# Nanobody mutations at a thioredoxin surface

The surface covered by this nanobody is a stretch of β-strand flanked by helices and loops, with nonpolar and charged side chains close together. It belongs to the target, a thioredoxin from Bdellovibrionales. All structures and binding outcomes described here were computed, and none was measured.

Target sequence: MATIELNDGNFRKTLDENSIVLVDFWAPWCGPCRIFGPVFEAVSEKFPDVVFGKVNTEVEQKLAAYFQIRSIPTLIAIRDKMVVDMVSGALPADQLERAVVQLKNMDMDEFLKQVEAEGDKD

Starting nanobody: QVQLQESGGGLVQAGGSLRLSCAASGSISNLERLGWYRQAPGKLRELVAAINILDRTNYADSVKGRFTISRDNAKNTVYLQMNSLKAEDTAVYYCNAILRSMGLRFAYWGQGTQVTVSS

Computed backbone of the complex, before any changes:
């Protein structure tokens, strides 16, 4: 699946409908983003069950502020509506692929159960 | 905007002990959980121990009875006491914090501290 554009209008829906979402925060003037953008797009075609979203920080200032983006490119990894990692800088393709595999293989039932159940246990 | 700083790693002989520390700073008002994960070369990162704000704890089966997680609220610090260490405990140990912010949970990670157990 190719990359999709994310904005205020579709961001929450995308998280609601998809368990695994990677988000590339970028801008047209950003040199390192020109290196990472093609890598992000190429890897997206290898993982059609993962959403690869792009947020143009020049347009989507609220989203950038919400995630406290202070440098670009920044990659955020979201699993089951949880931001599980944030990485600044352009990643090589092999590092991004390994990160996607690791994200897919997380035992989120155990991870989320420990967070929620620990607060609710009698 | 949470920063986690690990310390206490190093080289230790099998059967020995180490105590890891992790200091949390920044905006931690909505903290739900602190924890320790580890990652050995070529393996996935795995949970070691977690402690929530009610001091309830959880441990991986492989460390139960040997490792103890605790925290000091006054210093925003979490500890992992590791006893009876085995070669299989060799890994980079990462401090982890989970907070809730505006409807999402955020996981934050330290840079890691190496623990090496020699036989």
């Amino acid at each position: 699946m190719a990359t999709i554009e994310l904005n205020d209008g579709n961001f929450r829906k995308t998280l609601d409908e998809n368990s695994i979402v990677l988000v590339d925060f970028w801008a047209p003037w950003c040199g390192p983003c020109r290196i990472f953008g093609p890598v992000f797009e190429a890897v997206s075609e290898k993982f059609p069950d993962v959403v690869f979203g792009k947020v143009n920080t020049e347009v989507e200032q609220k989203l950038a502020a919400y995630f406290q983006i202070r440098s670009i490119p920044t990659l955020i990894a979201i699993r089951d509506k949880m931001v599980v990692d944030m990485v600044s800088g352009a990643l090589p393709a092999d590092q991004l692929e390994r990160a996607v595999v690791q994200l897919k293989n997380m035992d989120m039932d155990e991870f989320l159960k420990q967070v929620e159940a620990e607060g609710d246990k009698d | 905007q949470v920063q986690l700083q690990e310390s206490g790693g190093g080289l230790v002989q099998a059967g020995g002990s180490l105590r890891l520390s992790c200091a949390a700073s920044g905006s931690i008002s909505n903290l739900e959980r602190l924890g320790w994960y580890r990652q050995a070369p070529g393996k996935l990162r795995e949970l070691v121990a977690a402690i929530n704000i009610l001091d309830r704890t959880n441990y991986a089966d492989s460390v139960k009875g040997r490792f103890t997680i605790s925290r000091d609220n006054a210093k925003n610090t979490v500890y992992l006491q590791m006893n009876s260490l085995k070669a299989e405990d060799t890994a980079v140990y990462y401090c982890n914090a989970i907070l809730r912010s505006m409807g999402l949970r955020f996981a934050y990670w330290g840079q890691g501290t190496q623990v090496t157990v020699s036989s």

Residues are numbered sequentially along each chain, without an antibody numbering scheme. Each candidate added one mutation to the working design, the best design up to that point, and was compared with it.

## 1. E32W

The first candidate replaced E32 in the binder's CDR1 with tryptophan. The starting design had no reliable placement on the target, so the glutamate had no known partners. The variant was predicted to associate less readily than the working design and was dropped. Its placement was also uncertain, leaving no contacts to explain the result.

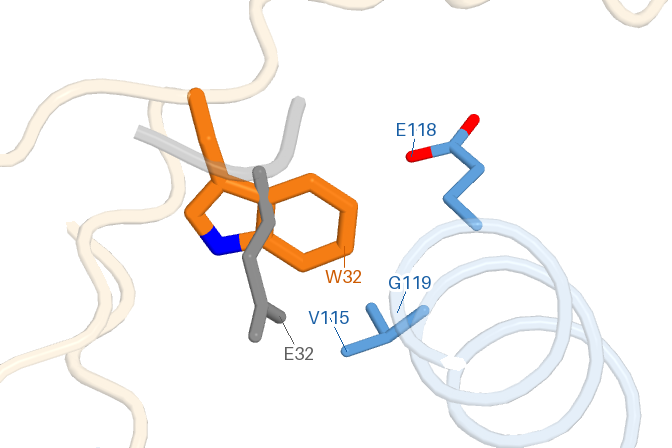
E32W, with the old side chain in gray, the new one in orange and target residues V115, E118 and G119 in blue. In every panel, a dashed line is a polar contact in that particular model; the text follows the consensus of the predictions, so the two can differ.

## 2. L104G

Binder L104, a CDR3 residue with no established contacts, became glycine. Taken alone, L104G was expected to bind less tightly than the working design, which stayed as it was. No dependable binding geometry emerged. Glycine removes a nonpolar side chain and loosens the backbone, and either effect may have mattered.

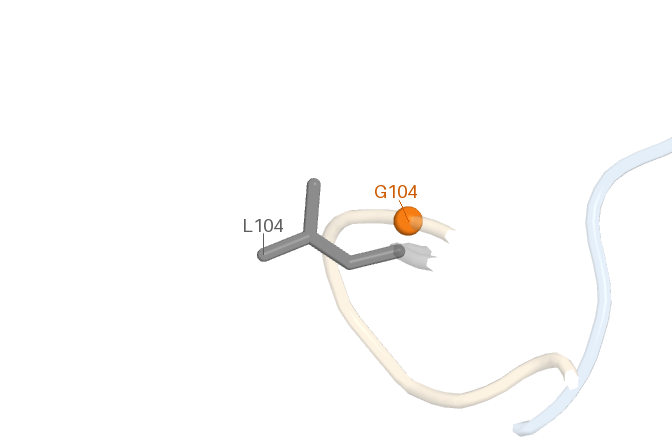
L104G, with the old binder laid onto the new pose and no target residue near enough to draw.

## 3. I51L

In the binder's CDR2, I51, whose partners were likewise unknown, became its isomer leucine. The prediction was that I51L weakened binding, and it was not kept. The complex remained unresolved, so the cost of moving the side-chain branch could not be traced to a contact.

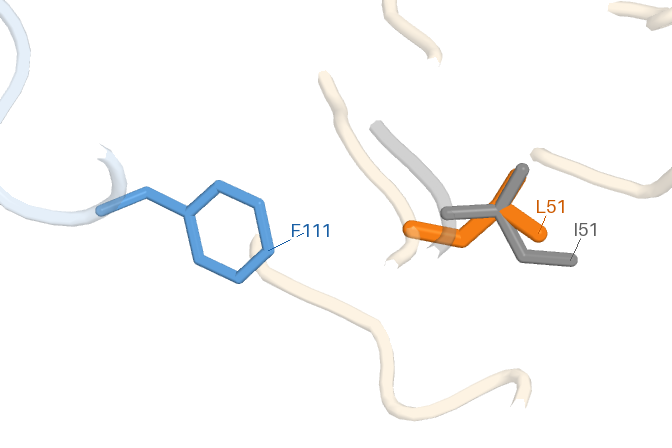
I51L, shown with target F111.

## 4. R105W

This candidate exchanged binder R105 in CDR3, also without assignable contacts, for tryptophan. The modelled variant associated less readily than the working design and was set aside. A flexible, charged side chain had become a rigid aromatic one, but without a trustworthy pose the cause stayed open.

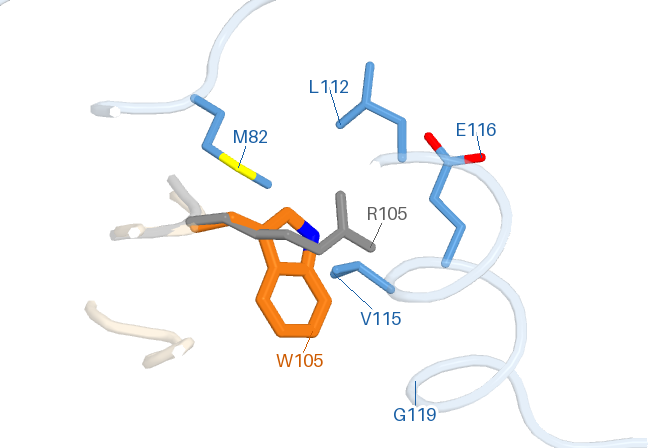
R105W, shown with target M82, L112, V115, E116 and G119.

## 5. A107L

Binder A107 in CDR3, which had no defined partners, was enlarged to leucine. On its own, A107L was predicted to give tighter binding, and this candidate became the working design.

The nanobody now took up a credible pose. L107 rested against target M82, V84 and F111, and its backbone hydrogen-bonded to that of target V83. Leucine probably filled a hydrophobic patch between strand and helix that alanine was too short to reach, helping to hold CDR3 along the strand.

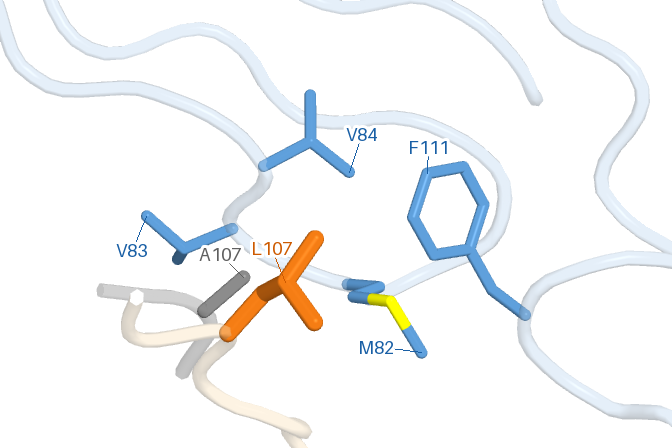
A107L, shown with target M82, V83, V84 and F111.

## 6. I98V

Binder I98 in CDR3, which lay against target M82, was shortened to valine. The calculations suggested that I98V greatly weakened binding, so isoleucine stayed. The variant could no longer be placed with confidence. Losing a single carbon may have loosened the packing around target M82, which binder L107 also touched.

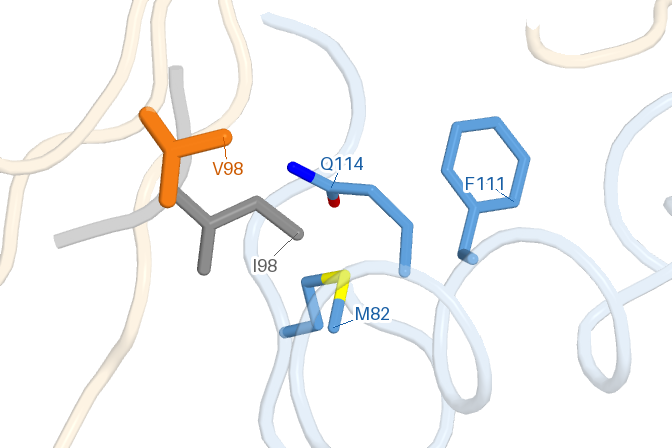
I98V, shown with target M82, F111 and Q114.

## 7. L104I

Binder L104 was changed to isoleucine. In the working design, the leucine touched target L15, Y66, F67, K81 and V83. The variant was predicted to associate more readily, and L104I was carried forward alongside A107L.

I104 touched only target L15 and Y66, so broader contact did not explain the gain. Its β-branched side chain may have suited the local backbone shape while keeping nonpolar bulk, which glycine had lacked.

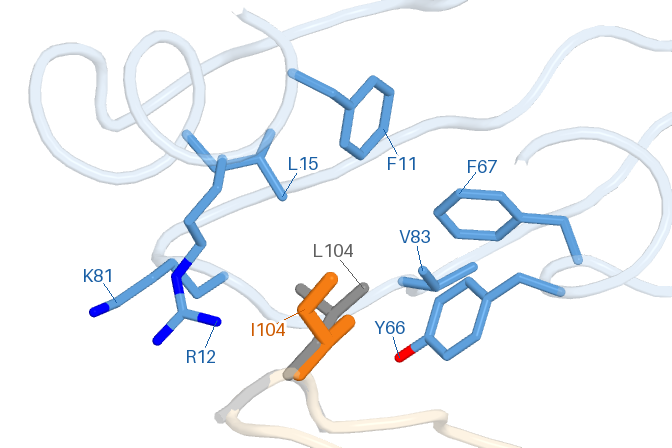
L104I, shown with target residues including L15, Y66, F67, K81 and V83.

## 8. M102W

Tryptophan replaced binder M102 in CDR3, which leaned on target Y66 and made a hydrogen bond from its backbone to target R12. Taken alone, M102W was expected to bind far less tightly than the working design, and it was discarded. The model lost its settled pose. The bulky indole perhaps could not fit where flexible methionine had.

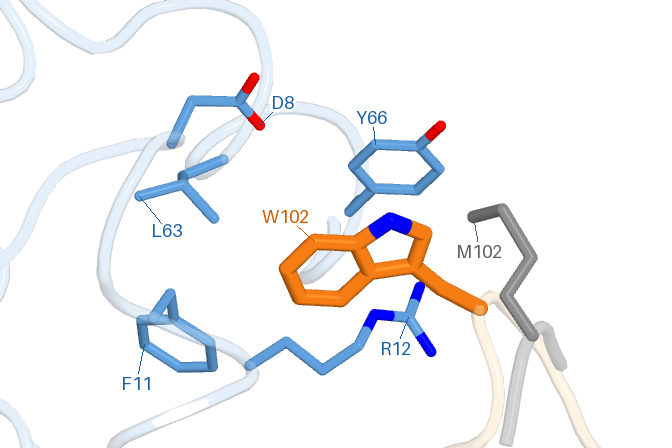
M102W, shown with target D8, F11, R12, L63 and Y66.

## 9. L107S

Binder L107, in contact with target M82, V84 and F111 and backbone-paired with V83, became serine. The prediction was that L107S weakened binding sharply, and leucine was retained. No reliable pose remained. Serine could in principle make the same backbone bond, which suggested that the bond needed support from nonpolar side-chain packing.

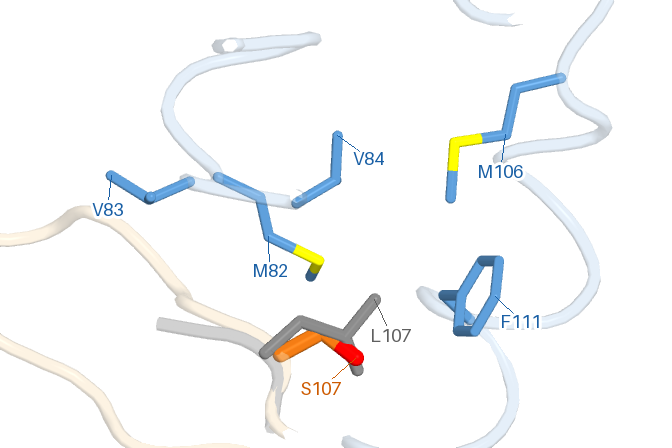
The L107S variant laid onto the earlier design's pose, with target M82, V83, V84, M106 and F111.

## 10. R100K

Binder R100 in CDR3, which had no consistent contact with the target, became lysine. The modelled variant associated more readily than the working design, and R100K joined the two retained mutations.

K100 formed a salt bridge with target D120, near the target's C-terminus. Both side chains are positive, so the gain probably came from geometry, with lysine's compact amino group meeting the carboxylate more easily.

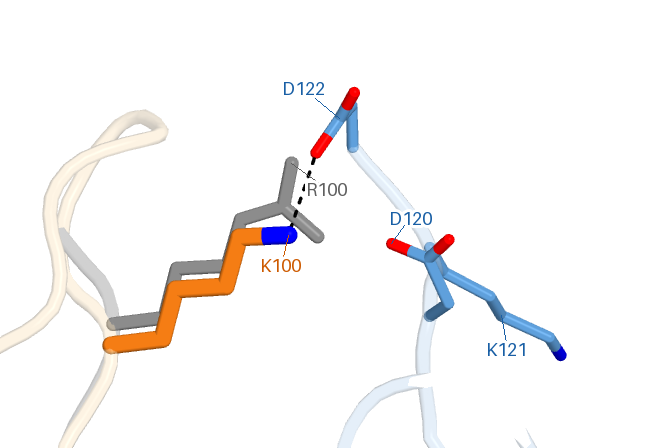
R100K, shown with target D120, K121 and D122.

## 11. L107R

This candidate put arginine in place of binder L107, which sat against target M82, V84 and F111. By itself, L107R was predicted to make binding much looser than in the working design, and it was not adopted. The nanobody's position became uncertain. Burying a charge among these nonpolar residues would be costly, a plausible reason for the loss.

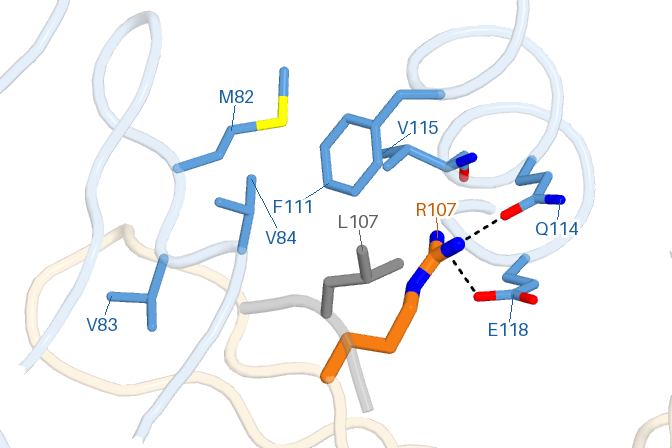
L107R, shown with target M82, V83, V84, F111, Q114, V115 and E118.

## 12. R105H

Binder R105 was changed to histidine. Its backbone had hydrogen-bonded to the backbones of target K81 and V83, and it had lain against target M82, L112 and V115. The calculations suggested that R105H greatly weakened binding, so arginine stayed.

The variant had no dependable pose. Arginine had made no salt bridge here, and its value may have been a long, flexible chain able to lie across nonpolar residues. Neither histidine nor the tryptophan tried earlier has that shape.

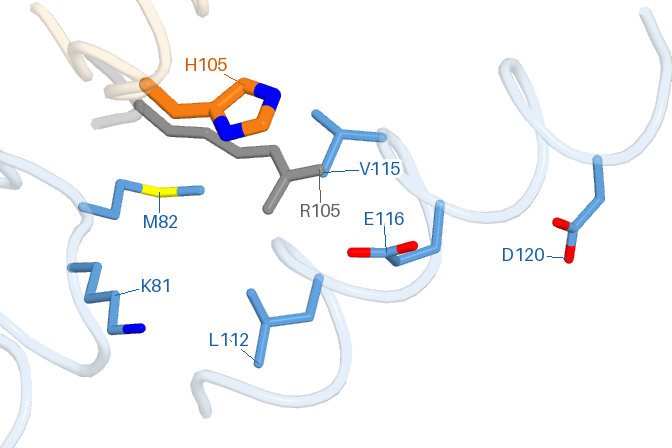
R105H, shown with target K81, M82, L112, V115, E116 and D120.

## 13. L107Y

Tyrosine replaced binder L107 at the patch formed by target M82, V84 and F111. The variant was predicted to associate far less readily than the working design and was dropped. It could not be placed reliably. The long, flat ring may have been too large for the space, or its hydroxyl poorly suited to burial.

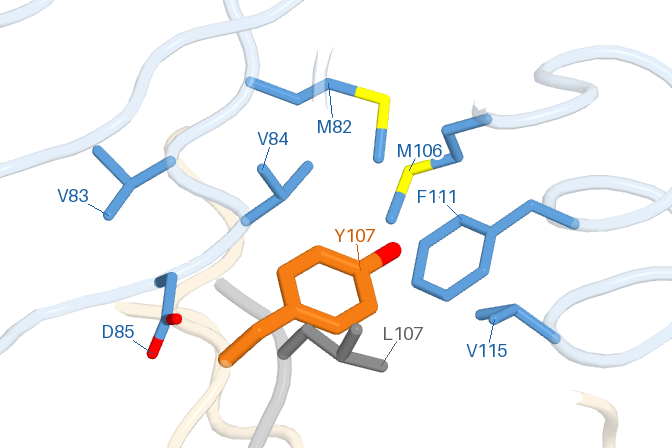
L107Y, shown with target residues including M82, V83, V84, D85 and F111.

## 14. L107V

Binder L107, which spanned target M82, V84 and F111, was shortened to valine. Taken alone, L107V was expected to bind far less tightly, and the working design was unchanged.

V107 kept its contacts with target M82 and V84 and the backbone bond to V83, but no longer reached F111. Elsewhere, binder Q1 lost its packing against target Q68, and binder Y37 and L47 lost theirs against target E110, while binder S101 gained contact with target Y66. Nonpolar character alone was apparently insufficient, and leucine's reach to target F111 may have helped seat the framework too.

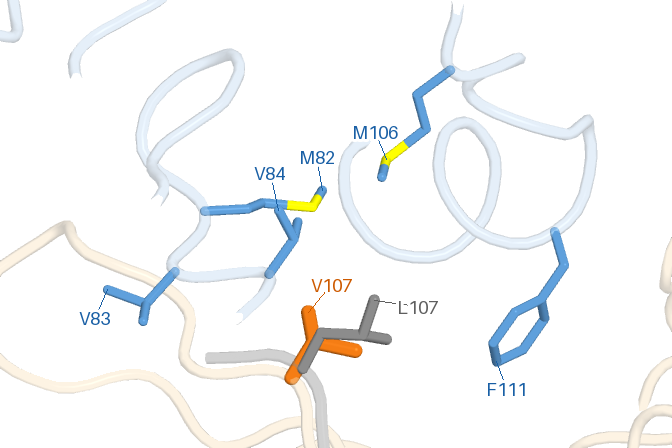
L107V, shown with target M82, V83, V84, M106 and F111.

## 15. L107T

Threonine took the place of binder L107, the partner of target M82, V84 and F111. The prediction was that L107T weakened binding severely, and it was not kept. No convincing arrangement of the complex remained. Threonine is as short as valine and carries a hydroxyl, so it probably combined too little reach with unfavorable polarity.

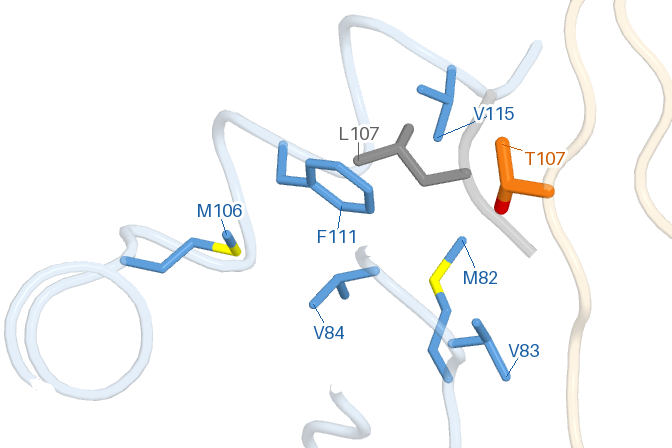
L107T, shown with target M82, V83, V84, M106, F111 and V115.

## 16. E32L

Binder E32, which now rested against target V115, became leucine. The modelled variant associated less readily than the working design, so glutamate was retained.

L32 still touched target V115, and binder R33 gained contact with target F111. These contacts did not explain the decline. Since tryptophan had also fared worse here, the position may prefer a polar or charged side chain.

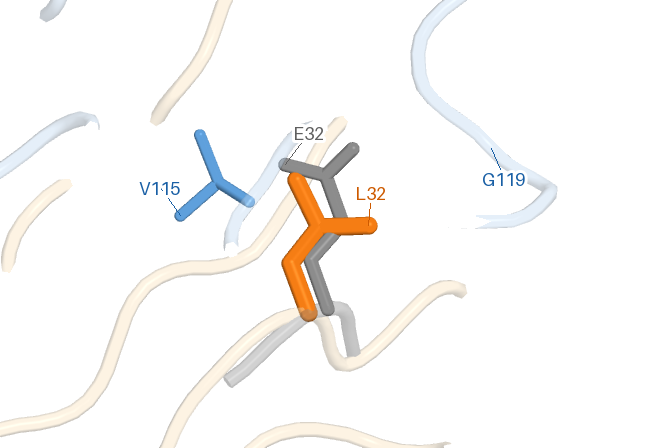
E32L, shown with target V115 and G119.

## The resulting design

The best design overall was candidate 10, carrying R100K, L104I and A107L. It was predicted to bind far better than the starting nanobody, with moderate confidence in the modelled interface.

Final nanobody: QVQLQESGGGLVQAGGSLRLSCAASGSISNLERLGWYRQAPGKLRELVAAINILDRTNYADSVKGRFTISRDNAKNTVYLQMNSLKAEDTAVYYCNAILKSMGIRFLYWGQGTQVTVSS

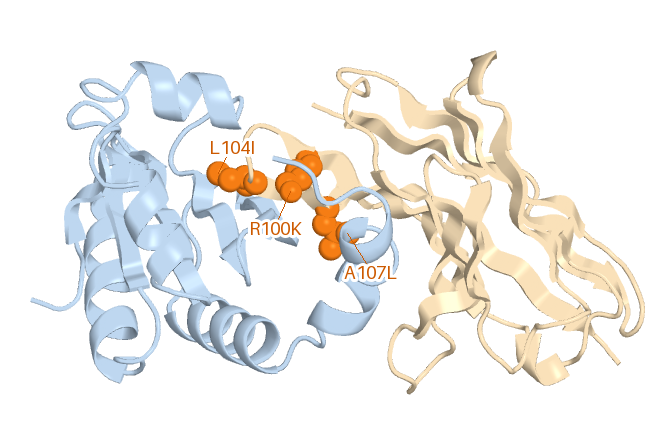
The whole final complex, with the target in pale blue, the binder in pale orange and the side chains changed by R100K, L104I and A107L as orange spheres.

## What this target wants from a binder

The predictions favored a CDR3 that paired with the target backbone at K81 and V83, through binder positions 105 and 107, and covered the nonpolar residues alongside. The clearest preference was for leucine at binder position 107, reaching target M82, V84 and F111 together. Binder I98 and the long side chain of R105 appeared to support the same patch.

Toward target Y66, the predictions favored isoleucine at binder position 104 and flexible methionine at 102. Binder F106 also lay there, though it was never varied. Near the target's acidic C-terminus, lysine was preferred at binder position 100, opposite target D120. Other modelled contacts went untested, including the salt bridge from binder R56 to target E118 and the packing of binder framework residues Y37, L47 and W109 around target E110 and F111.

The predictions argued against short, polar, charged or aromatic replacements at binder position 107, trimming 98 to valine or 104 to glycine, and rings at 102 or 105. They also disfavored large hydrophobic residues at 32 and leucine at 51. Overall they favored side chains of closely matched length and shape over added bulk, with nonpolar residues beside the paired strand and a complementary charge at the edge.